Student: The target is the bacterial thiamine biosynthesis protein ThiS: MNPSSDRITLQVNGEPHTCPPQTRLPQLLERLGLNPRLVAVEYNGEILHRQFWTQTQIQPGDRLEIVTIVGGG

The starting minibinder is: ERLKRMIYRDENGRAFVEIDGRPYEISMYFDGDNIIVEAEGLPPIRLSEEEFFELYREGRRMYYKRNGYPPKSDYSFQQ

Predicted complex (target, then binder):
């Protein structure tokens, strides 16, 4: 069995992505190259406030919408 | 039906709020748990994350309807 066959498949901004099992949201954001201080996250249709991110483990079939909040100053 | 506010990005990644059919180029930033949306000619708009995503979802839907393709991915704002 190839180790990559254990990867979790999810949707991010409408596109398929994979990550290792037991990946939590902060780790996913890092793998995507995103600055967690500059993003808002909708998790499966509901806002996931950043205080809950470390407790959120990515599951197969999850749907994330991630929006970068770009400051003007 | 009355026009609604919506937030979207164009094909160049520039962000806009559209109010009553008029687009304003915006900047956005967090202030605590809220998102502040600013544009020349408008008072600042303070949104919860929930309110922001309602406007953003509507903006993506309308952009796709108008153009036949989705707006640029938000990853395009990564530098």
């Amino acid at each position: 069995m190839n180790p990559s066959s254990d990867r979790i498949t999810l949707q991010v901004n409408g596109e398929p992505h994979t990550c290792p099992p037991q990946t939590r949201l902060p780790q996913l954001l890092e793998r995507l190259g995103l600055n967690p201080r500059l993003v808002a996250v909708e998790y499966n249709g509901e806002i996931l406030h950043r205080q809950f991110w470390t407790q959120t483990q990515i599951q197969p079939g999850d749907r994330l919408e991630i929006v970068t909040i770009v400051g003007g100053g | 039906e009355r026009l609604k506010r919506m937030i979207y990005r164009d094909e160049n990644g520039r962000a806009f709020v559209e109010i009553d059919g008029r687009p304003y180029e915006i900047s956005m930033y967090f202030d605590g748990d809220n998102i502040i949306v600013e544009a020349e000619g408008l008072p600042p708009i303070r949104l919860s994350e929930e309110e922001f995503f309602e406007l953003y979802r509507e903006g993506r839907r309308m952009y796709y309807k108008r153009n036949g393709y989705p707006p640029k991915s938000d990853y395009s704002f990564q530098q």

Tutor: Every structure and outcome here is a computed view of the interface, with nothing measured in a laboratory.

Student: The first trial gives the binder arginine in place of Ser27, glutamine in place of Glu49 and tryptophan in place of Phe77. The originals touch target Gly71, Ile47 and Thr68, respectively.

Tutor: The predicted effect is positive, so this becomes the working design. Arg27 meets target Gly72, Gln49 keeps target Ile47, and Trp77 finds no lasting partner. Binder Asp33 gains a hydrogen bond to target His49, but no single swap can take the credit.

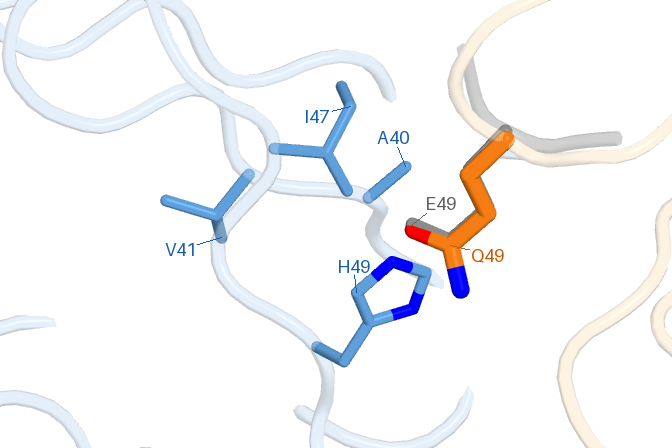
Glutamine (orange) in place of binder Glu49 (gray), with target Ala40, Val41, Ile47 and His49 (blue). Throughout, dashed lines are the polar contacts of just the one model drawn; the text follows the consensus of the predictions, so the two can differ.

Student: What about leucine in place of Asp33, which bonds to target His49, and serine in place of Phe52, which rests against target Val67 and Ile69?

Tutor: That scores far below the working design. No reliable bound arrangement emerges, perhaps because leucine cannot make the hydrogen bond and serine leaves a nonpolar patch uncovered.

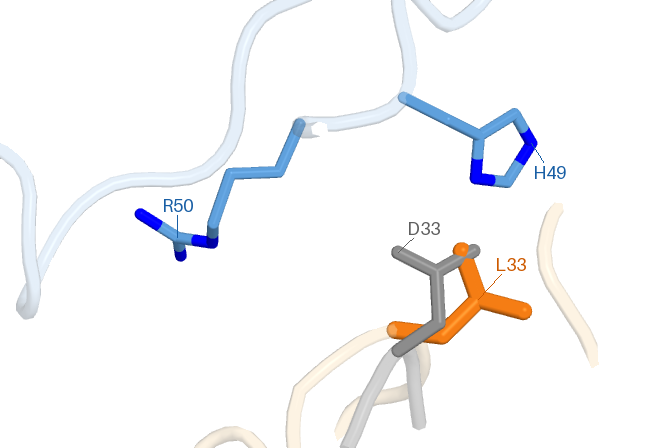
Leucine in place of Asp33, overlaid on the earlier pose near target His49 and Arg50.

Student: Next come phenylalanine in place of Tyr29, leucine in place of Phe52 and aspartate in place of Arg60. Tyr29 grazes target Ile69, Phe52 covers target Val67 and Ile69, and Arg60 forms a salt bridge with target Glu65.

Tutor: It scores about level, so the working design stays. Phe29 still grazes its partner and Leu52 keeps target Val67. The salt bridge and hydrogen bonds to target Gly71 and His49 disappear, possibly offset by new packing on target Arg37 and Val67.

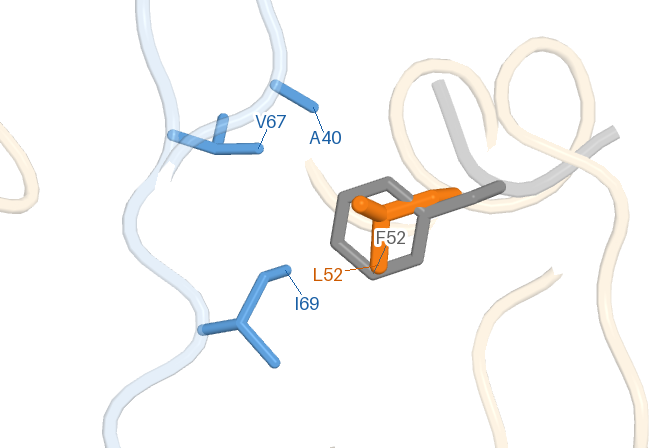
Leucine in place of Phe52, with target Ala40, Val67 and Ile69.

Student: Suppose leucine in place of Phe52 comes with glutamate in place of Phe53, whose ring reaches from the binder's helix to target Ala40, Val41, Glu42, Ile47, Glu65 and Val67?

Tutor: The pair is computed to be strongly unfavorable, with no dependable pose. Since Leu52 is tolerated in the previous trial, suspicion falls on putting a negative charge among nonpolar and acidic target residues.

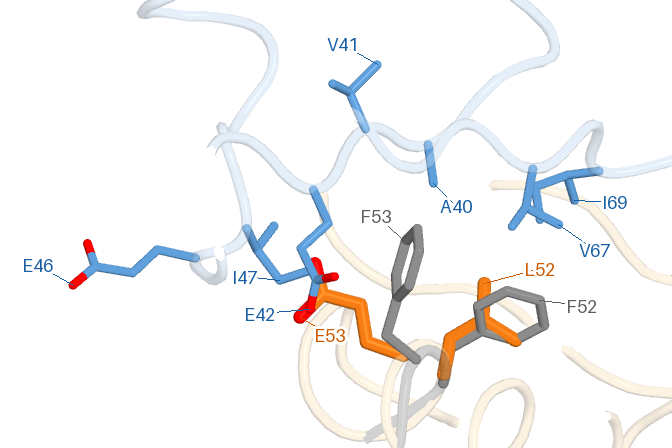
Glutamate in place of Phe53 and leucine in place of Phe52, overlaid on the earlier pose near target Glu42, Ile47 and Val67.

Student: And leucine in place of Arg9, with methionine in place of Glu50? Arg9 hydrogen-bonds to the target's Thr68 backbone, while Glu50 touches target Ile47 and bonds to His49.

Tutor: Together they are expected to hurt. Leu9 makes no sustained contact, and Met50 only brushes target Ile47. Either lost hydrogen bond could be responsible.

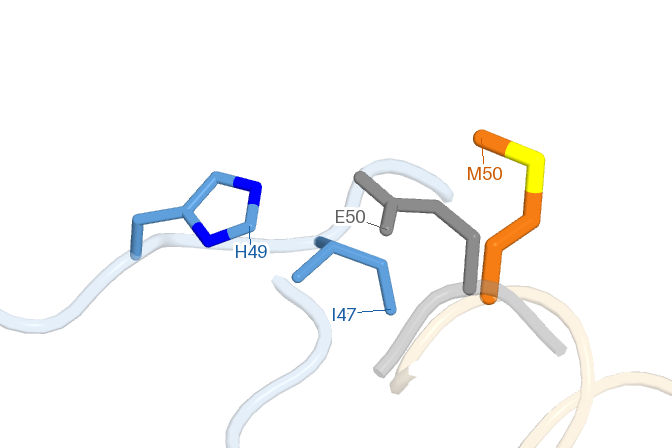
Methionine in place of Glu50, with target Ile47 and His49.

Student: In the binder's tail, what about leucine in place of Tyr75 and tyrosine in place of Ser76? Tyr75 hydrogen-bonds to target Asn13 and touches Leu34 and Ile66, while Ser76 has no regular partner.

Tutor: This scores above the working design and replaces it. Leu75 keeps target Leu34, and Tyr76 stays unengaged. Binder Asp74 and Gln78 now reach target Val67 and Leu34, respectively, so the tail as a whole may settle better.

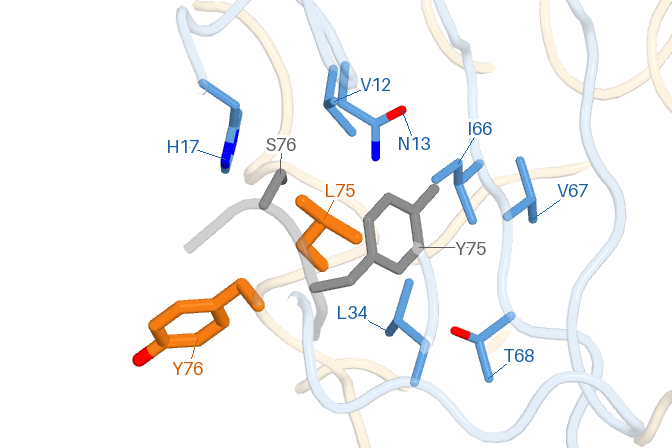
Leucine in place of Tyr75 and tyrosine in place of Ser76, with target Asn13, Leu34 and Ile66.

Student: Now it is leucine in place of Met28 and isoleucine in place of Glu50. Met28, on a strand, touches target Ile69 and pairs its backbone with Val70 and Gly71; Glu50 meets target Ile47 and His49.

Tutor: The predicted effect is negative. The packing survives, but the backbone bond to target Val70 goes, as do the hydrogen bonds to target His49. Nonpolar contact alone seems insufficient here.

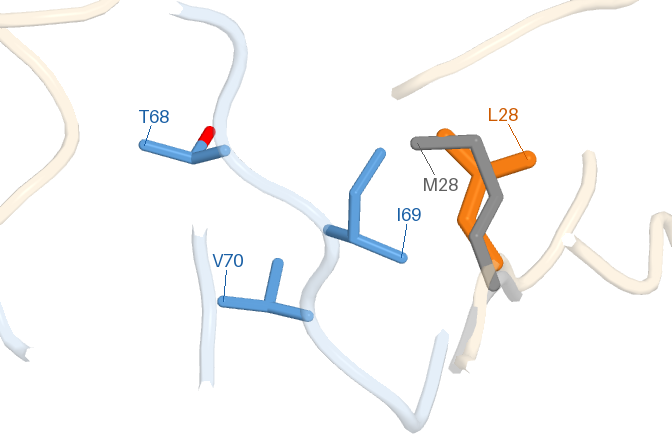
Leucine in place of Met28, with target Thr68, Ile69 and Val70.

Student: What of glutamine in place of Arg27, and threonine in place of both Ile35 and Phe52? Arg27 lies against target Gly71 and Gly72, Ile35 against target Ile69, and Phe52 against target Val67 and Ile69.

Tutor: These are expected to hurt badly, and the binder cannot be placed with confidence. Small, polar threonines probably give target Ile69 too little cover, though the glutamine may contribute.

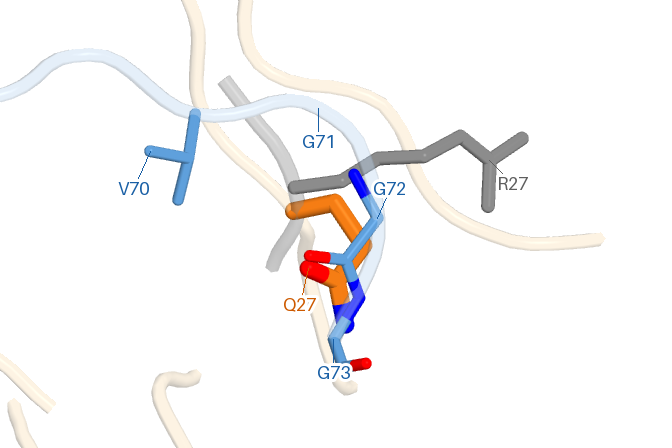
Glutamine in place of Arg27, overlaid on the earlier pose near target Val70 through Gly73.

Student: Consider tyrosine in place of Met28, tryptophan in place of Phe30 and asparagine in place of Asp74. Met28 runs along target Ile69 through Gly71, Phe30 contacts target Leu38, Val39, Ala40, Arg50 and Ile69, and Asp74 touches target Val67.

Tutor: That is computed to be unfavorable. Trp30 bonds to the target's Leu38 backbone but loses Val39 and Arg50. Tyr28 drops the backbone pairing, Asn74 keeps its contact, and hydrogen bonds to target Thr68 and His49 vanish. The bulkier rings may keep the strand from seating closely.

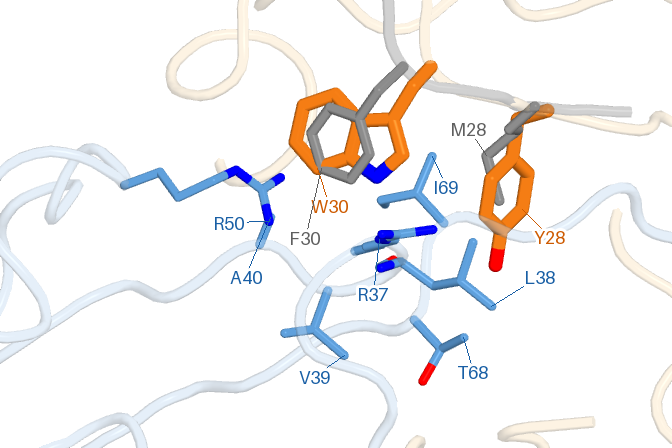
Tryptophan in place of Phe30 and tyrosine in place of Met28, with target Leu38, Ala40 and Ile69.

Student: On the helix, how about tyrosine in place of Gln49, tryptophan in place of Phe52 and methionine in place of Tyr56? Gln49 touches target Ile47, the others target Val67, and Phe52 also target Ile69.

Tutor: The predicted effect is strongly negative, leaving no trustworthy pose. Crowding by the larger rings is plausible, but there are no contacts to confirm it.

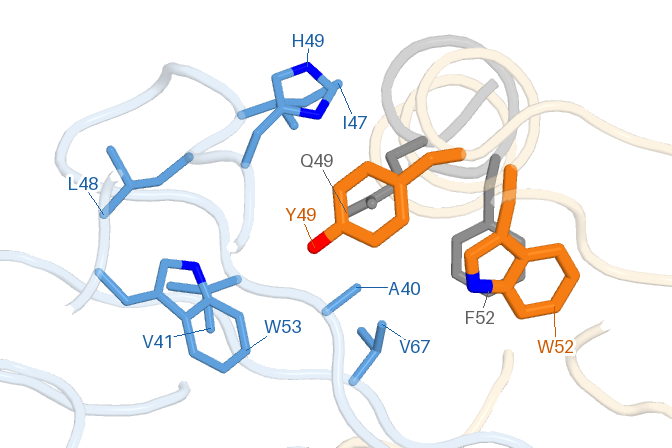
Tyrosine in place of Gln49 and tryptophan in place of Phe52, overlaid on the earlier pose near target Ile47 and Val67.

Student: What happens with leucine in place of Arg9 and phenylalanine in place of Trp77? Arg9 bonds to the target's Thr68 backbone, and Trp77 has no stable contact.

Tutor: They are expected to help, and both enter the working design. Leu9 loses its contact, but the binder shifts and Phe77 nestles against target Val12, Leu32 and Leu34, its backbone bonding to target Asn13 and Ile66. Binder Leu75 pairs with the target's Thr68 backbone, and Tyr76 reaches target Asn13. The smaller ring may let the tail lie along the target strand. Context likely matters too, since the starting design's Phe77 lacks these contacts.

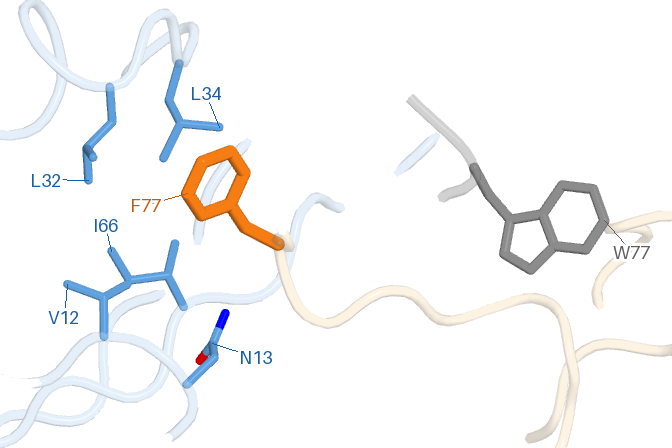
Phenylalanine in place of Trp77, with the old binder overlaid on the new pose near target Val12, Leu32 and Leu34.

Student: And histidine in place of Asp33, the partner of target His49, with aspartate in place of Ile35, which leans on target Ile69?

Tutor: That scores far below the working design, with no convincing placement. A charge beside nonpolar target Ile69 is probably costly, and histidine may disrupt the bond to target His49.

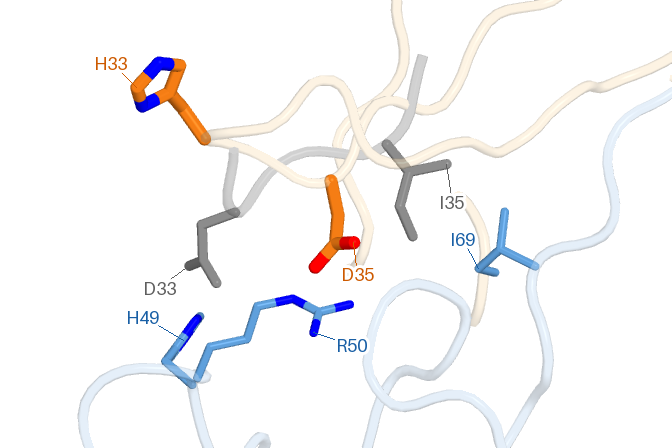
Aspartate in place of Ile35 and histidine in place of Asp33, overlaid on the earlier pose near target His49, Arg50 and Ile69.

Student: Take tyrosine in place of Phe53 and phenylalanine in place of Leu75. Phe53 covers target Ala40, Glu42, Ile47 and Val67; Leu75 touches target Val67 and pairs with Thr68.

Tutor: The combination is computed to be very unfavorable. Tyr53 adds hydrogen bonds to the target backbone at Ala40 and Glu65, but the pose moves, Phe75 disengages, and Phe77 loses target Val12 and Asn13. The loosened tail apparently outweighs the added bonds.

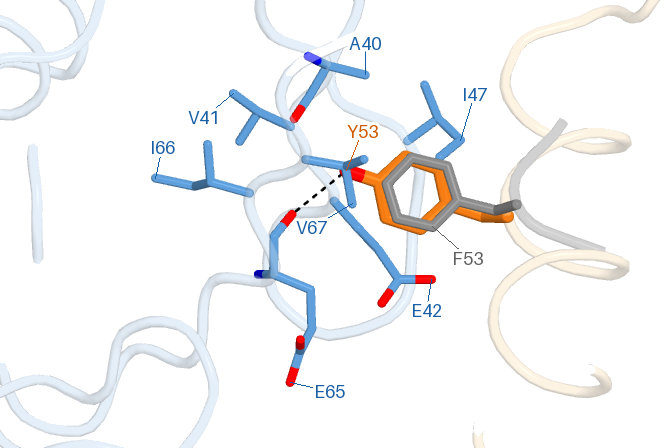
Tyrosine in place of Phe53, with target Ala40, Glu42, Ile47, Glu65 and Val67.

Student: How do phenylalanine in place of both Tyr29 and Tyr76, and glutamate in place of Arg57, fare? Tyr29 skims target Ile69, Tyr76 contacts target Asn13, Glu65 and Val67, and Arg57 makes a salt bridge with target Glu42.

Tutor: They are expected to hurt greatly. Phe29 changes little, but Glu57 and Phe76 lose their partners as the binder shifts, and Phe77 leaves target Val12 and Asn13. Repulsion from target Glu42 and the missing hydroxyl at binder position 76 are both possible causes.

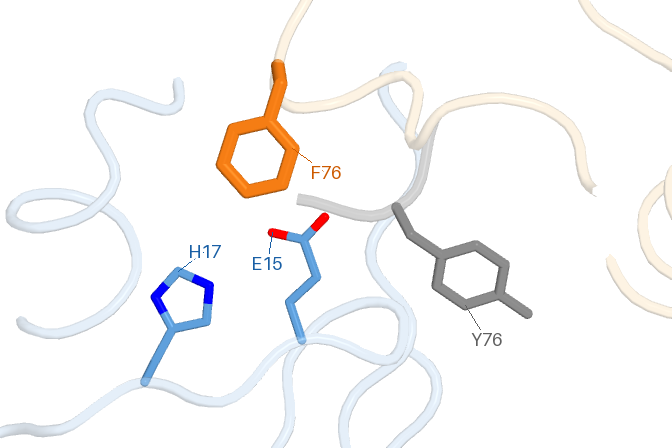
Phenylalanine in place of Tyr76, with the old binder overlaid on the new pose near target Glu15 and His17.

Student: What about arginine in place of Glu54, isoleucine in place of Tyr76 and glutamate in place of Phe77? Glu54 is unengaged, Tyr76 meets target Asn13, Glu65 and Val67, and Phe77 sits against target Val12, Leu32 and Leu34.

Tutor: The predicted effect is sharply negative. The pose changes, none of the new residues holds a contact, and binder Leu75 loses its backbone pairing. Glutamate presumably cannot anchor the tail on that oily patch.

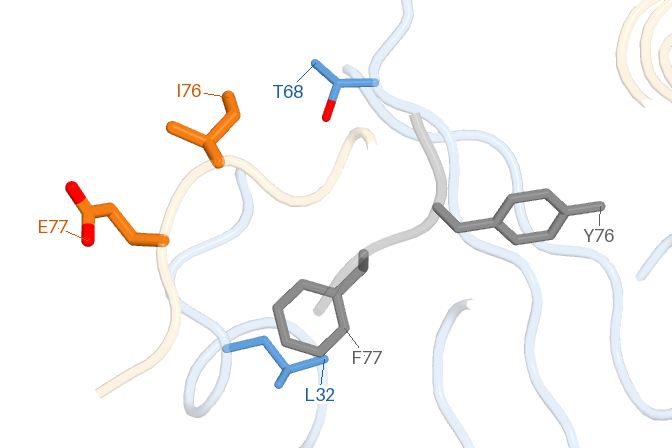
Glutamate in place of Phe77 and isoleucine in place of Tyr76, with the old binder overlaid on the new pose near target Leu32 and Thr68.

Student: And serine in place of Glu50, with isoleucine in place of Phe53? Glu50 engages target Ile47 and His49, and Phe53 spans target Ala40, Glu42, Ile47 and Val67.

Tutor: This scores below the working design. Ser50 hardly reaches target Ile47 and Ile53 keeps only target Val67, although Leu75 gains target Val70. Both replacements look too short for the original contacts.

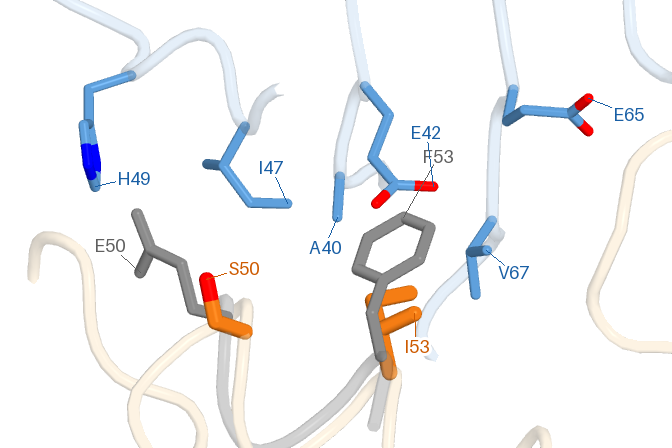
Isoleucine in place of Phe53 and serine in place of Glu50, with target Ile47, His49 and Val67.

Student: Which design comes out best?

Tutor: The one carrying Leu9, Arg27, Gln49, Leu75 and Tyr76, with Phe77 restored. It scores far above the start and has a confidently predicted interface: ERLKRMIYLDENGRAFVEIDGRPYEIRMYFDGDNIIVEAEGLPPIRLSQEEFFELYREGRRMYYKRNGYPPKSDLYFQQ

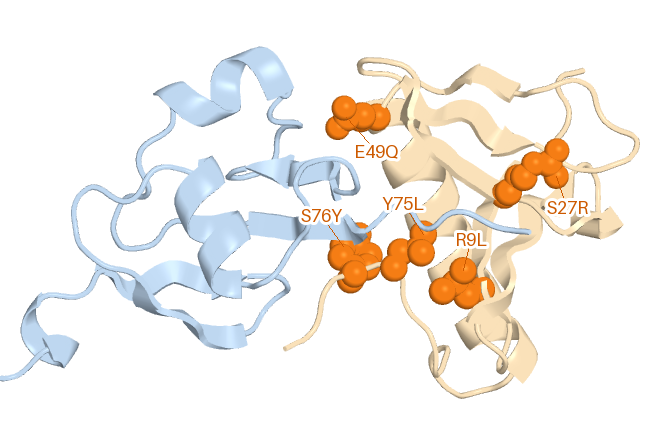
The final complex, with the target pale blue, the binder pale orange and side chains that differ from the start as orange spheres.

Student: So what does this target want from a binder?

Tutor: The predictions favor a nonpolar center, with binder Phe30, Ile35, Phe52 and Phe53 covering target Ala40, Ile47, Val67 and Ile69; leucine seems tolerable at 52. Around it, they favor acidic Asp33 and Glu50 facing target His49, and positive Arg57 facing target Glu42. In the tail, they favor Phe77 against target Val12, Leu32 and Leu34, Tyr76 beside target Asn13, and Leu75 pairing with the target backbone.

Because the swaps come in groups, individual blame is uncertain. Still, the predictions argue against charged or small polar residues on the nonpolar patches, larger rings in the center, a negative charge at binder position 57, and anything that lifts the tail away.